The target was a DUF4440 domain-containing protein from Pseudomonadota.

Target sequence: MSDVSFEAVTREIRRRSDNFASFFRAGDAAGLVADYYVDEPQMSAPDMPLLTSRAAITGLFEELMKGFSACDLTQHDVRVSGERAYELGIAIVTPKDASAPKVDCRYVIVWRKAADGWRVELDFFAFGKLI

Starting nanobody, numbered sequentially along the chain: QVQLQESGGGLVQAGGSLRLSCAASEHPGFIFYLGWFRQAPGKEREFVAAISWFGGSTYYADSVKGRFTISRDNAKRTQYLQMSSLKPEDTAVYYCAASRRLLPSYGPEDYDYWGQGTQVTVSS

Backbone model:
Amino acid sequence: MSDVSFEAVTREIRRRSDNFASFFRAGDAAGLVADYYVDEPQMSAPDMPLLTSRAAITGLFEELMKGFSACDLTQHDVRVSGERAYELGIAIVTPKDASAPKVDCRYVIVWRKAADGWRVELDFFAFGKLI
Amino acid sequence: QVQLQESGGGLVQAGGSLRLSCAASEHPGFIFYLGWFRQAPGKEREFVAAISWFGGSTYYADSVKGRFTISRDNAKRTQYLQMSSLKPEDTAVYYCAASRRLLPSYGPEDYDYWGQGTQVTVSS
């Protein structure tokens, strides 16, 4: 892949991650999922069965947004191979209760190039620091 | 490993009030929901109430809405069930429970840690 193609993909992926954070702050779970995920996504959340639909993932974010005001993503590494990309990163989830500590998450996600741009097809996250 | 211990059960007259407490020894991981279940003789264990650890959102079975209040004190690792306007139908063993799931759960199969139970008896 040329440096220009890699830069274009990583710039689009960064924009999607920034949109994710903005939708989360707005409390807009449906908008978040519509912008970030493919039509048939999968998510492995800690201690839960695999979520296999936009509706199920939307429900998870709706519940999280009741207790948390922000979820900010930091990309540690991104690898692009054809119409797939792999992202290793950090999510910091901020409770609405300012006295409660932020929650560290680490994740790996797989992006797929869909007809209308790059979207997440597999989302796997765990609690704890990446680094 | 986390251990849960209920207290505050006993005998109370119909219309009365009772407060149950549940203390945790430690939390071996992330706990997102605290809950109460109850089991009357010959019945299945049924959901009573749940509270989210981080947001404080509360969830109640229809049979107890308006009469029971769940709360928690995270610093003390303790959850509470305030029961008011008690009816003989509320007679049961009450169990506290904790769940690692990120969504509210209403079935006992979705709770990871359980107390041993405390008897509540409501006389007419």

All structures and shifts in binding described here were predicted by computation, not measured.

## Mutant 1: positions 32, 102 and 103

The first mutant combined p.Phe32Tyr in the binder's CDR1 loop with p.Leu102Lys and p.Leu103Ile in CDR3. Phe32 had rested on target Phe127. Both leucines had touched target Met48 and Leu60, with Leu102 also reaching Phe125 and Leu103 reaching Glu63.

Predicted affinity fell far below that of the starting design, and no reliable binding pose emerged. Placing a charged lysine among hydrophobic side chains was a plausible cause, although the other changes may have contributed.

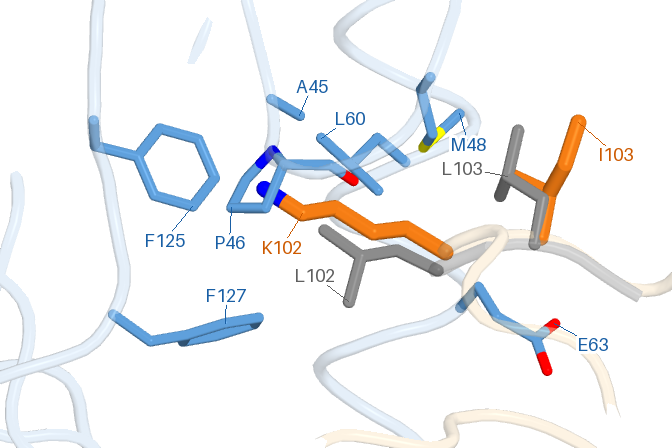
The p.Leu102Lys and p.Leu103Ile changes overlaid on the earlier pose, with old side chains gray, new ones orange and target residues, including Met48, Leu60 and Phe125, blue. Throughout, dashed lines are the polar contacts of just the one model drawn; the discussion ignores those that don't recur across predictions.

## Mutant 2: positions 30, 33 and 104

Next came p.Phe30Val, p.Tyr33Arg and p.Pro104Val. The binder's Phe30 had lain against target Phe127, while Tyr33 and Pro104 had both touched target Glu63, the tyrosine adding a hydrogen bond.

This mutant was predicted to bind much more weakly than the start, and its placement was uncertain. Valine may have covered too little of target Phe127, and arginine, despite a charge suited to glutamate, may have been a poor substitute for the tyrosine ring.

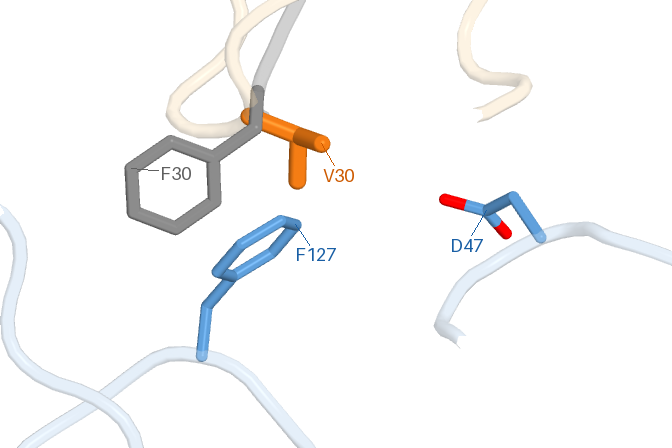
The p.Phe30Val change overlaid on the earlier pose, near target Asp47 and Phe127.

## Mutant 3: position 33

On its own, p.Tyr33Pro replaced the CDR1 tyrosine that had leaned on target Glu63 and hydrogen-bonded to it.

The predicted effect was strongly negative, leaving no dependable pose. Proline has neither an aromatic ring nor a hydroxyl, so it probably gave up both interactions, and its constrained backbone may also have distorted the loop.

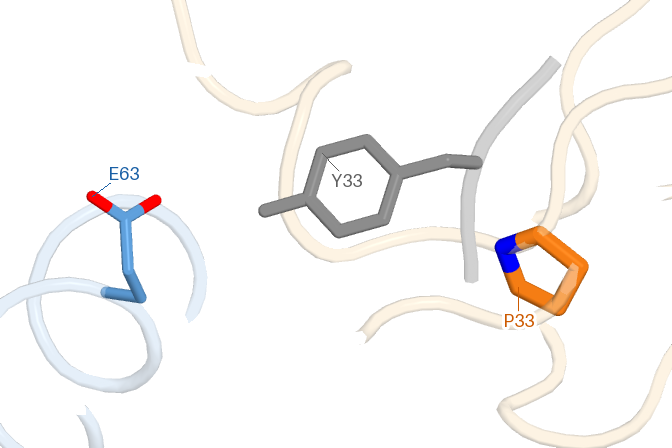
The p.Tyr33Pro change beside target Glu63.

## Mutant 4: positions 57 and 103

Here p.Ser57Ile in CDR2 accompanied p.Leu103Phe. Ser57 had only grazed target Lys66, whereas Leu103 had nestled against target Met48, Leu60 and Glu63.

The pair was predicted to weaken binding greatly, and the complex could not be modelled with confidence. Phenylalanine kept position 103 hydrophobic but may have been too bulky. Its effect could not be separated from the loss of the small, polar serine.

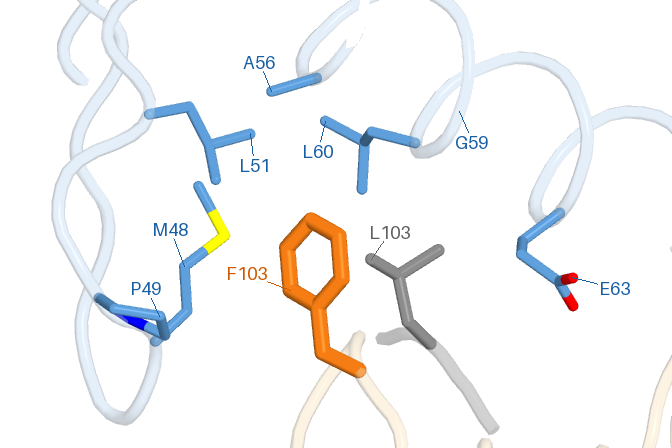
The p.Leu103Phe change among target residues including Met48, Leu60 and Glu63.

## Mutant 5: positions 57 and 102

This mutant carried p.Ser57Asp and p.Leu102Ile. The serine had made glancing contact with target Lys66, and the leucine had sat against target Met48, Leu60 and Phe125.

Predicted affinity decreased, so the starting design remained the running best. Without a trustworthy pose, any reason was tentative. Isoleucine branches closer to the backbone than leucine and may have fitted less well, while aspartate may have been repelled by target Glu63 nearby.

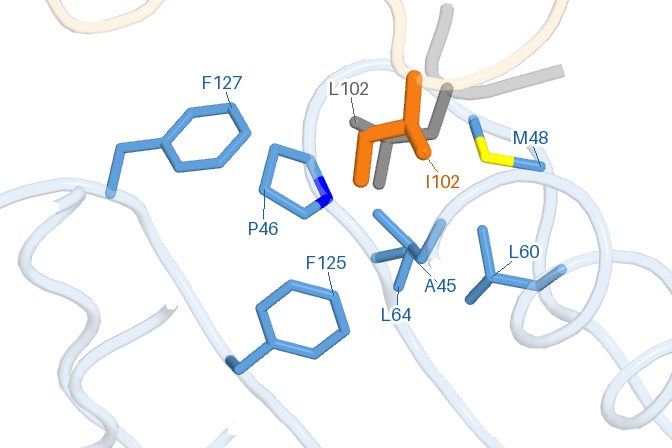
The p.Leu102Ile change with target Met48, Leu60, Leu64, Phe125 and Phe127.

## Mutant 6: position 30

The single change p.Phe30Tyr added a hydroxyl to the CDR1 ring that had rested on target Phe127.

Predicted affinity rose sharply, making this the running best. Tyr30 kept the contact with target Phe127, added one with Val103 and hydrogen-bonded to the backbone of Gly128. The hydroxyl probably anchored the ring without sacrificing its aromatic packing. Elsewhere, binder Arg101 took over from Arg100 in lying against target Asp47, though Arg100 held a salt bridge to it, and binder Phe54 lost its packing against target Val103.

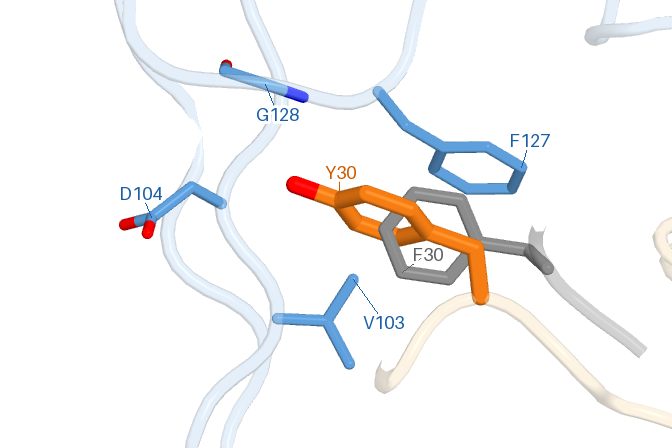
The p.Phe30Tyr change with target Val103, Asp104, Phe127 and Gly128.

## Mutant 7: positions 30 and 54

The new running best received p.Tyr30Trp and p.Phe54Asn. Tyr30 had engaged target Val103, Phe127 and Gly128, and Phe54 in CDR2 had covered target Gly67, Phe68 and Pro95.

The mutant was predicted to bind far more weakly and had no convincing pose. Either change could have been responsible: tryptophan is larger than tyrosine and lacks its hydroxyl, and asparagine offers little surface to a nonpolar patch.

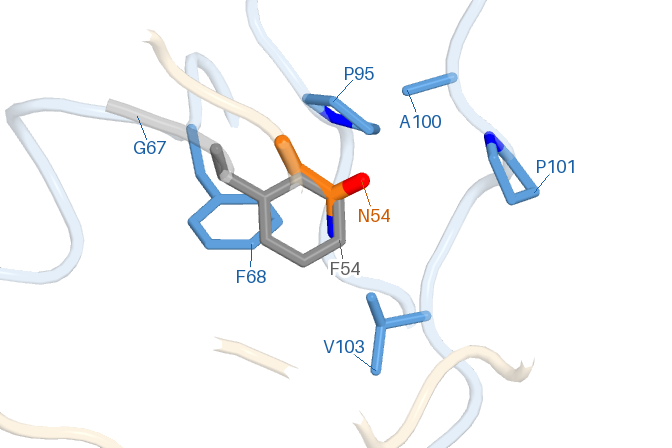
The p.Phe54Asn change near target Gly67, Phe68, Pro95 and Val103.

## Mutant 8: positions 59 and 102

The changes p.Tyr59Arg and p.Leu102Val came together. In the running best, Tyr59 had hydrogen-bonded to target Glu63, and Leu102 had touched target Leu60, Phe125 and Phe127.

Predicted affinity fell steeply, and the binding geometry was unresolved. The shorter valine may have left a gap in the hydrophobic patch, and the flexible arginine may have failed to reproduce the tyrosine's hydrogen bond.

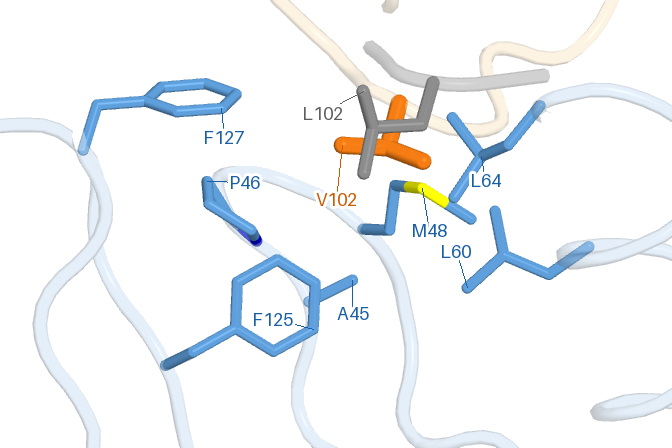
The p.Leu102Val change overlaid on the earlier pose, with target Leu60, Phe125 and Phe127.

## Mutant 9: position 102

With p.Leu102Asp alone, an acidic side chain replaced the leucine that had contacted target Leu60, Phe125 and Phe127.

This was predicted to weaken binding severely. No reliable pose was available, but the single change showed that this position mattered in its own right. Burying a carboxylate there would probably mean stripping away its water with no polar partner to compensate.

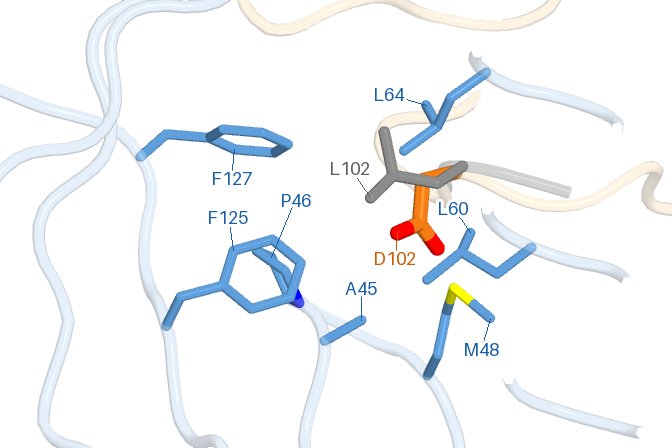
The p.Leu102Asp change overlaid on the earlier pose, with target Leu60, Phe125 and Phe127.

## Mutant 10: position 103

The neighbouring leucine, which had lain against target Met48, Leu60 and Glu63, was enlarged by p.Leu103Trp.

Predicted affinity decreased greatly, and the nanobody could not be placed with confidence. Like the earlier phenylalanine mutant, this suggested that hydrophobicity was not enough at position 103 and that the site had little room for a broad, rigid ring.

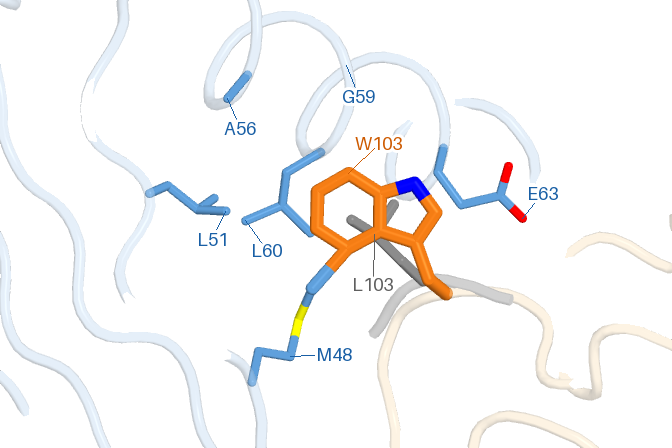
The p.Leu103Trp change with target Met48, Gly59, Leu60 and Glu63.

## Mutant 11: positions 59 and 104

Both p.Tyr59Glu and p.Pro104Tyr altered partners of target Glu63. Tyr59 had formed a hydrogen bond with it, and Pro104 had rested against it.

The predicted effect was heavily negative, with no credible pose. The new glutamate probably set one negative charge beside another, while exchanging proline for a large ring may have disturbed the shape of CDR3.

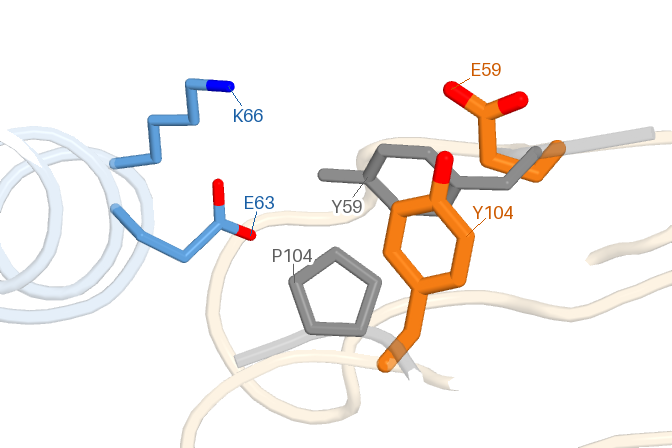
The p.Tyr59Glu and p.Pro104Tyr changes with target Glu63 and Lys66.

## Mutant 12: positions 54 and 101

This mutant paired p.Phe54Trp with p.Arg101Thr. Phe54 had covered target Gly67, Phe68 and Pro95. Arg101 had stretched along target Asp47 and Met48, hydrogen-bonding to the Asp47 backbone.

It was predicted to bind much more weakly than the running best. Trp54 still found partners in target Phe68, Pro95, Ala100 and Val103, but Thr101 only skimmed Asp47 and Met48, and binder Tyr33 stopped packing against target Glu63. Losing the arginine's reach and hydrogen bond seemed the likelier cause, though neither change was tested alone.

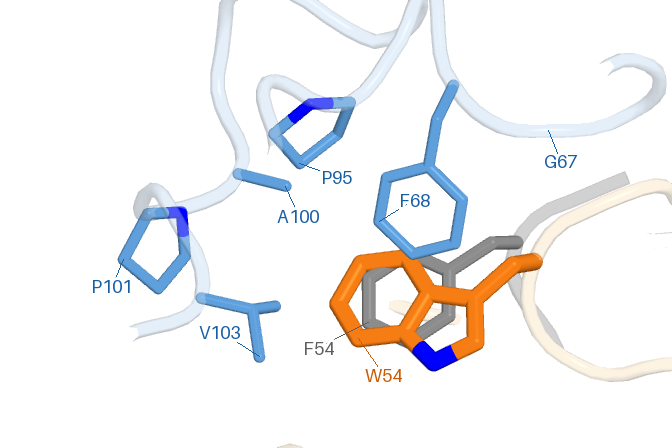
The p.Phe54Trp change with target Phe68, Pro95, Ala100 and Val103.

## Mutant 13: position 100

In CDR3, p.Arg100Phe replaced the arginine that had formed a salt bridge with target Asp47.

Predicted affinity fell by a wide margin. Phe100 made only faint contact with target Pro46, Asp47 and Phe127, so the binder had apparently surrendered a charge pair and gained little packing in return.

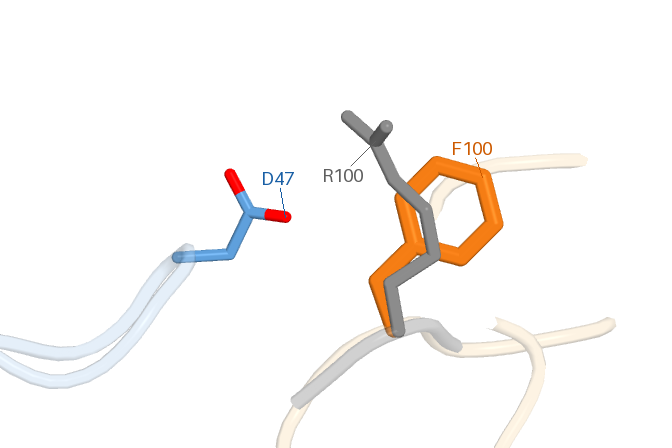
The p.Arg100Phe change beside target Asp47.

## Mutant 14: position 33

The change p.Tyr33Val revisited the tyrosine that had both touched and hydrogen-bonded to target Glu63.

The mutant was predicted to bind far more weakly, and its pose was uncertain. Valine lacks proline's unusual backbone, so their similar outcomes pointed to the missing ring and hydroxyl as the shared problem.

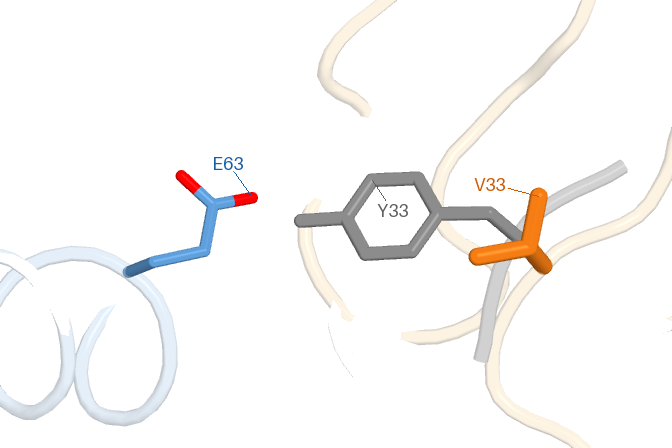
The p.Tyr33Val change beside target Glu63.

## Mutant 15: positions 29 and 54

Next, p.Gly29Arg was combined with p.Phe54Tyr. Gly29 in CDR1 had brushed target Val103, and Phe54 had sat on target Gly67, Phe68 and Pro95.

Predicted affinity increased, and both changes joined Tyr30 in the running best. Tyr54 kept the same partners, while Arg29 made no lasting contact with the target. The contacts therefore did not explain the gain, although they suggested that the patch accommodated tyrosine as well as phenylalanine.

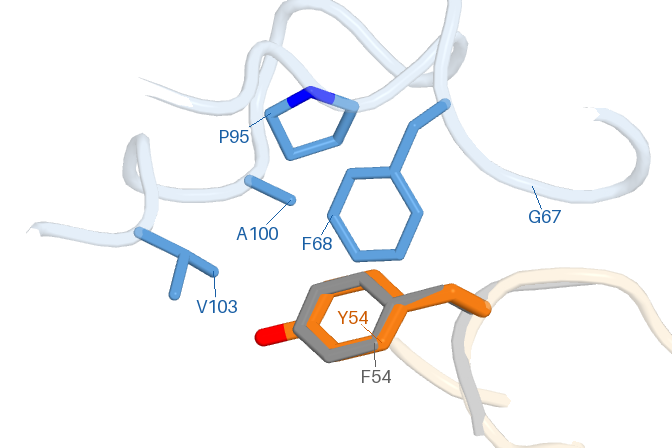
The p.Phe54Tyr change with target Gly67, Phe68, Pro95, Ala100 and Val103.

## Mutant 16: positions 54, 103 and 104

This mutant introduced p.Tyr54Ser, p.Leu103Met and p.Pro104Ala. Tyr54 had covered target Gly67, Phe68 and Pro95, Leu103 had met target Met48, Leu60 and Glu63, and Pro104 had lightly touched that glutamate.

Together they were predicted to weaken binding greatly. Ser54 retained only target Phe68, and Ala104 had no stable contact. Met103 kept the leucine's partners and added target Gly59. Binder Phe32 also gained contact with target Val103, and binder Asn74 hydrogen-bonded to target Asp97. Losing the ring at 54, and perhaps proline's rigidity, may have outweighed these additions.

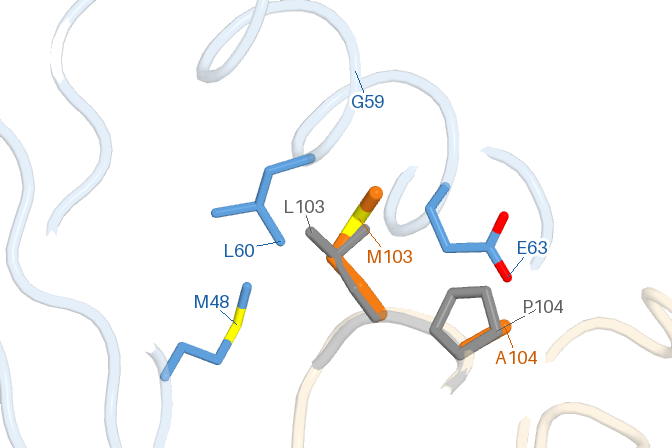
The p.Leu103Met and p.Pro104Ala changes with target Met48, Gly59, Leu60 and Glu63.

## Mutant 17: positions 27, 57 and 103

Each binding loop was altered, through p.His27Ile, p.Ser57Arg and p.Leu103Asn. His27 had rested on target Pro101, Ser57 had grazed target Glu63 and Lys66, and Leu103 had contacted target Met48, Leu60 and Glu63.

Predicted affinity fell sharply, and no dependable pose emerged. A polar asparagine was probably ill suited to the target's methionine and leucine, though the other changes could have shared the blame.

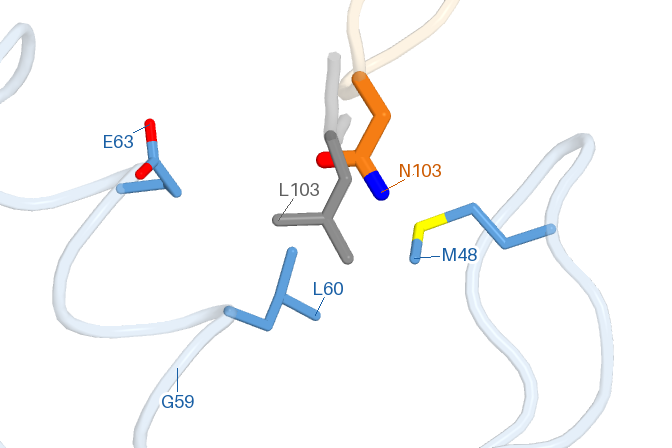
The p.Leu103Asn change with target Met48, Gly59, Leu60 and Glu63.

## Mutant 18: positions 28, 106 and 107

The changes p.Pro28Ile in CDR1 and p.Tyr106Asp and p.Gly107Arg in CDR3 all replaced residues that had lacked any consistent contact with the target.

The mutant was predicted to bind more tightly and became the running best. The new residues made no steady contacts either, but others shifted. Binder Arg29 formed a salt bridge with target Asp104, Phe32 reached target Val103, Tyr54 traded target Gly67 for Ala100, and His27 left target Pro101. The benefit may have come indirectly through loop shape, and could not be assigned to any one change.

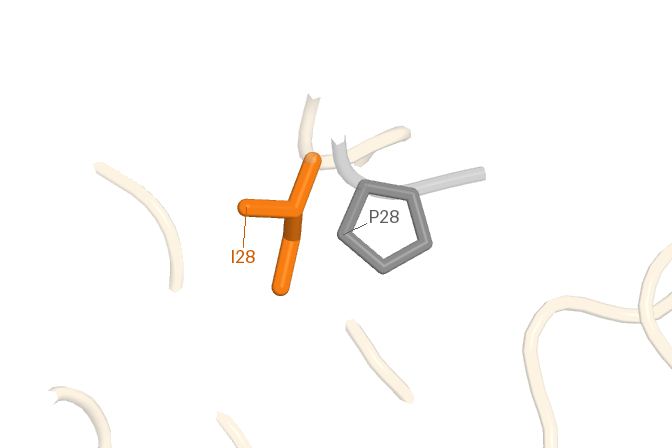
The p.Pro28Ile change, with no target residue close enough to be drawn.

## What the predictions favored

Mutant 18 was the best design overall, with a confidently modelled interface and far higher predicted affinity than the start. It carried p.Pro28Ile, p.Gly29Arg, p.Phe30Tyr, p.Phe54Tyr, p.Tyr106Asp and p.Gly107Arg.

Final sequence: QVQLQESGGGLVQAGGSLRLSCAASEHIRYIFYLGWFRQAPGKEREFVAAISWYGGSTYYADSVKGRFTISRDNAKRTQYLQMSSLKPEDTAVYYCAASRRLLPSDRPEDYDYWGQGTQVTVSS

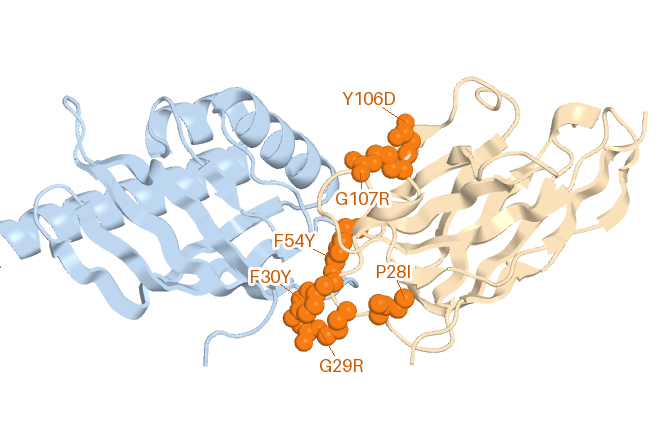
The whole final complex, with the target pale blue, the binder pale orange and side chains that differ from the start as orange spheres.

The predictions favored leucines at binder positions 102 and 103, set against the target's hydrophobic Met48, Leu60, Leu64, Phe125 and Phe127. Aromatic residues extended that contact. Tyr30, the only change shown to help on its own, combined packing on target Val103 and Phe127 with a hydrogen bond to the Gly128 backbone. Phe32 shared that surface, and phenylalanine or tyrosine at 54 covered target Phe68 and Pro95.

For the target's charged residues, the predictions favored well-placed polar partners: binder Tyr33, Ser57 and Tyr59 for Glu63, with Pro104 alongside, Arg100 and Arg101 for Asp47, and, less certainly, Arg29 for Asp104.

Single changes argued most directly against aspartate at 102, tryptophan at 103, phenylalanine at 100, and proline or valine at 33. Combined changes suggested also avoiding small polar residues at 54, charged ones at 59 and a short side chain at 101.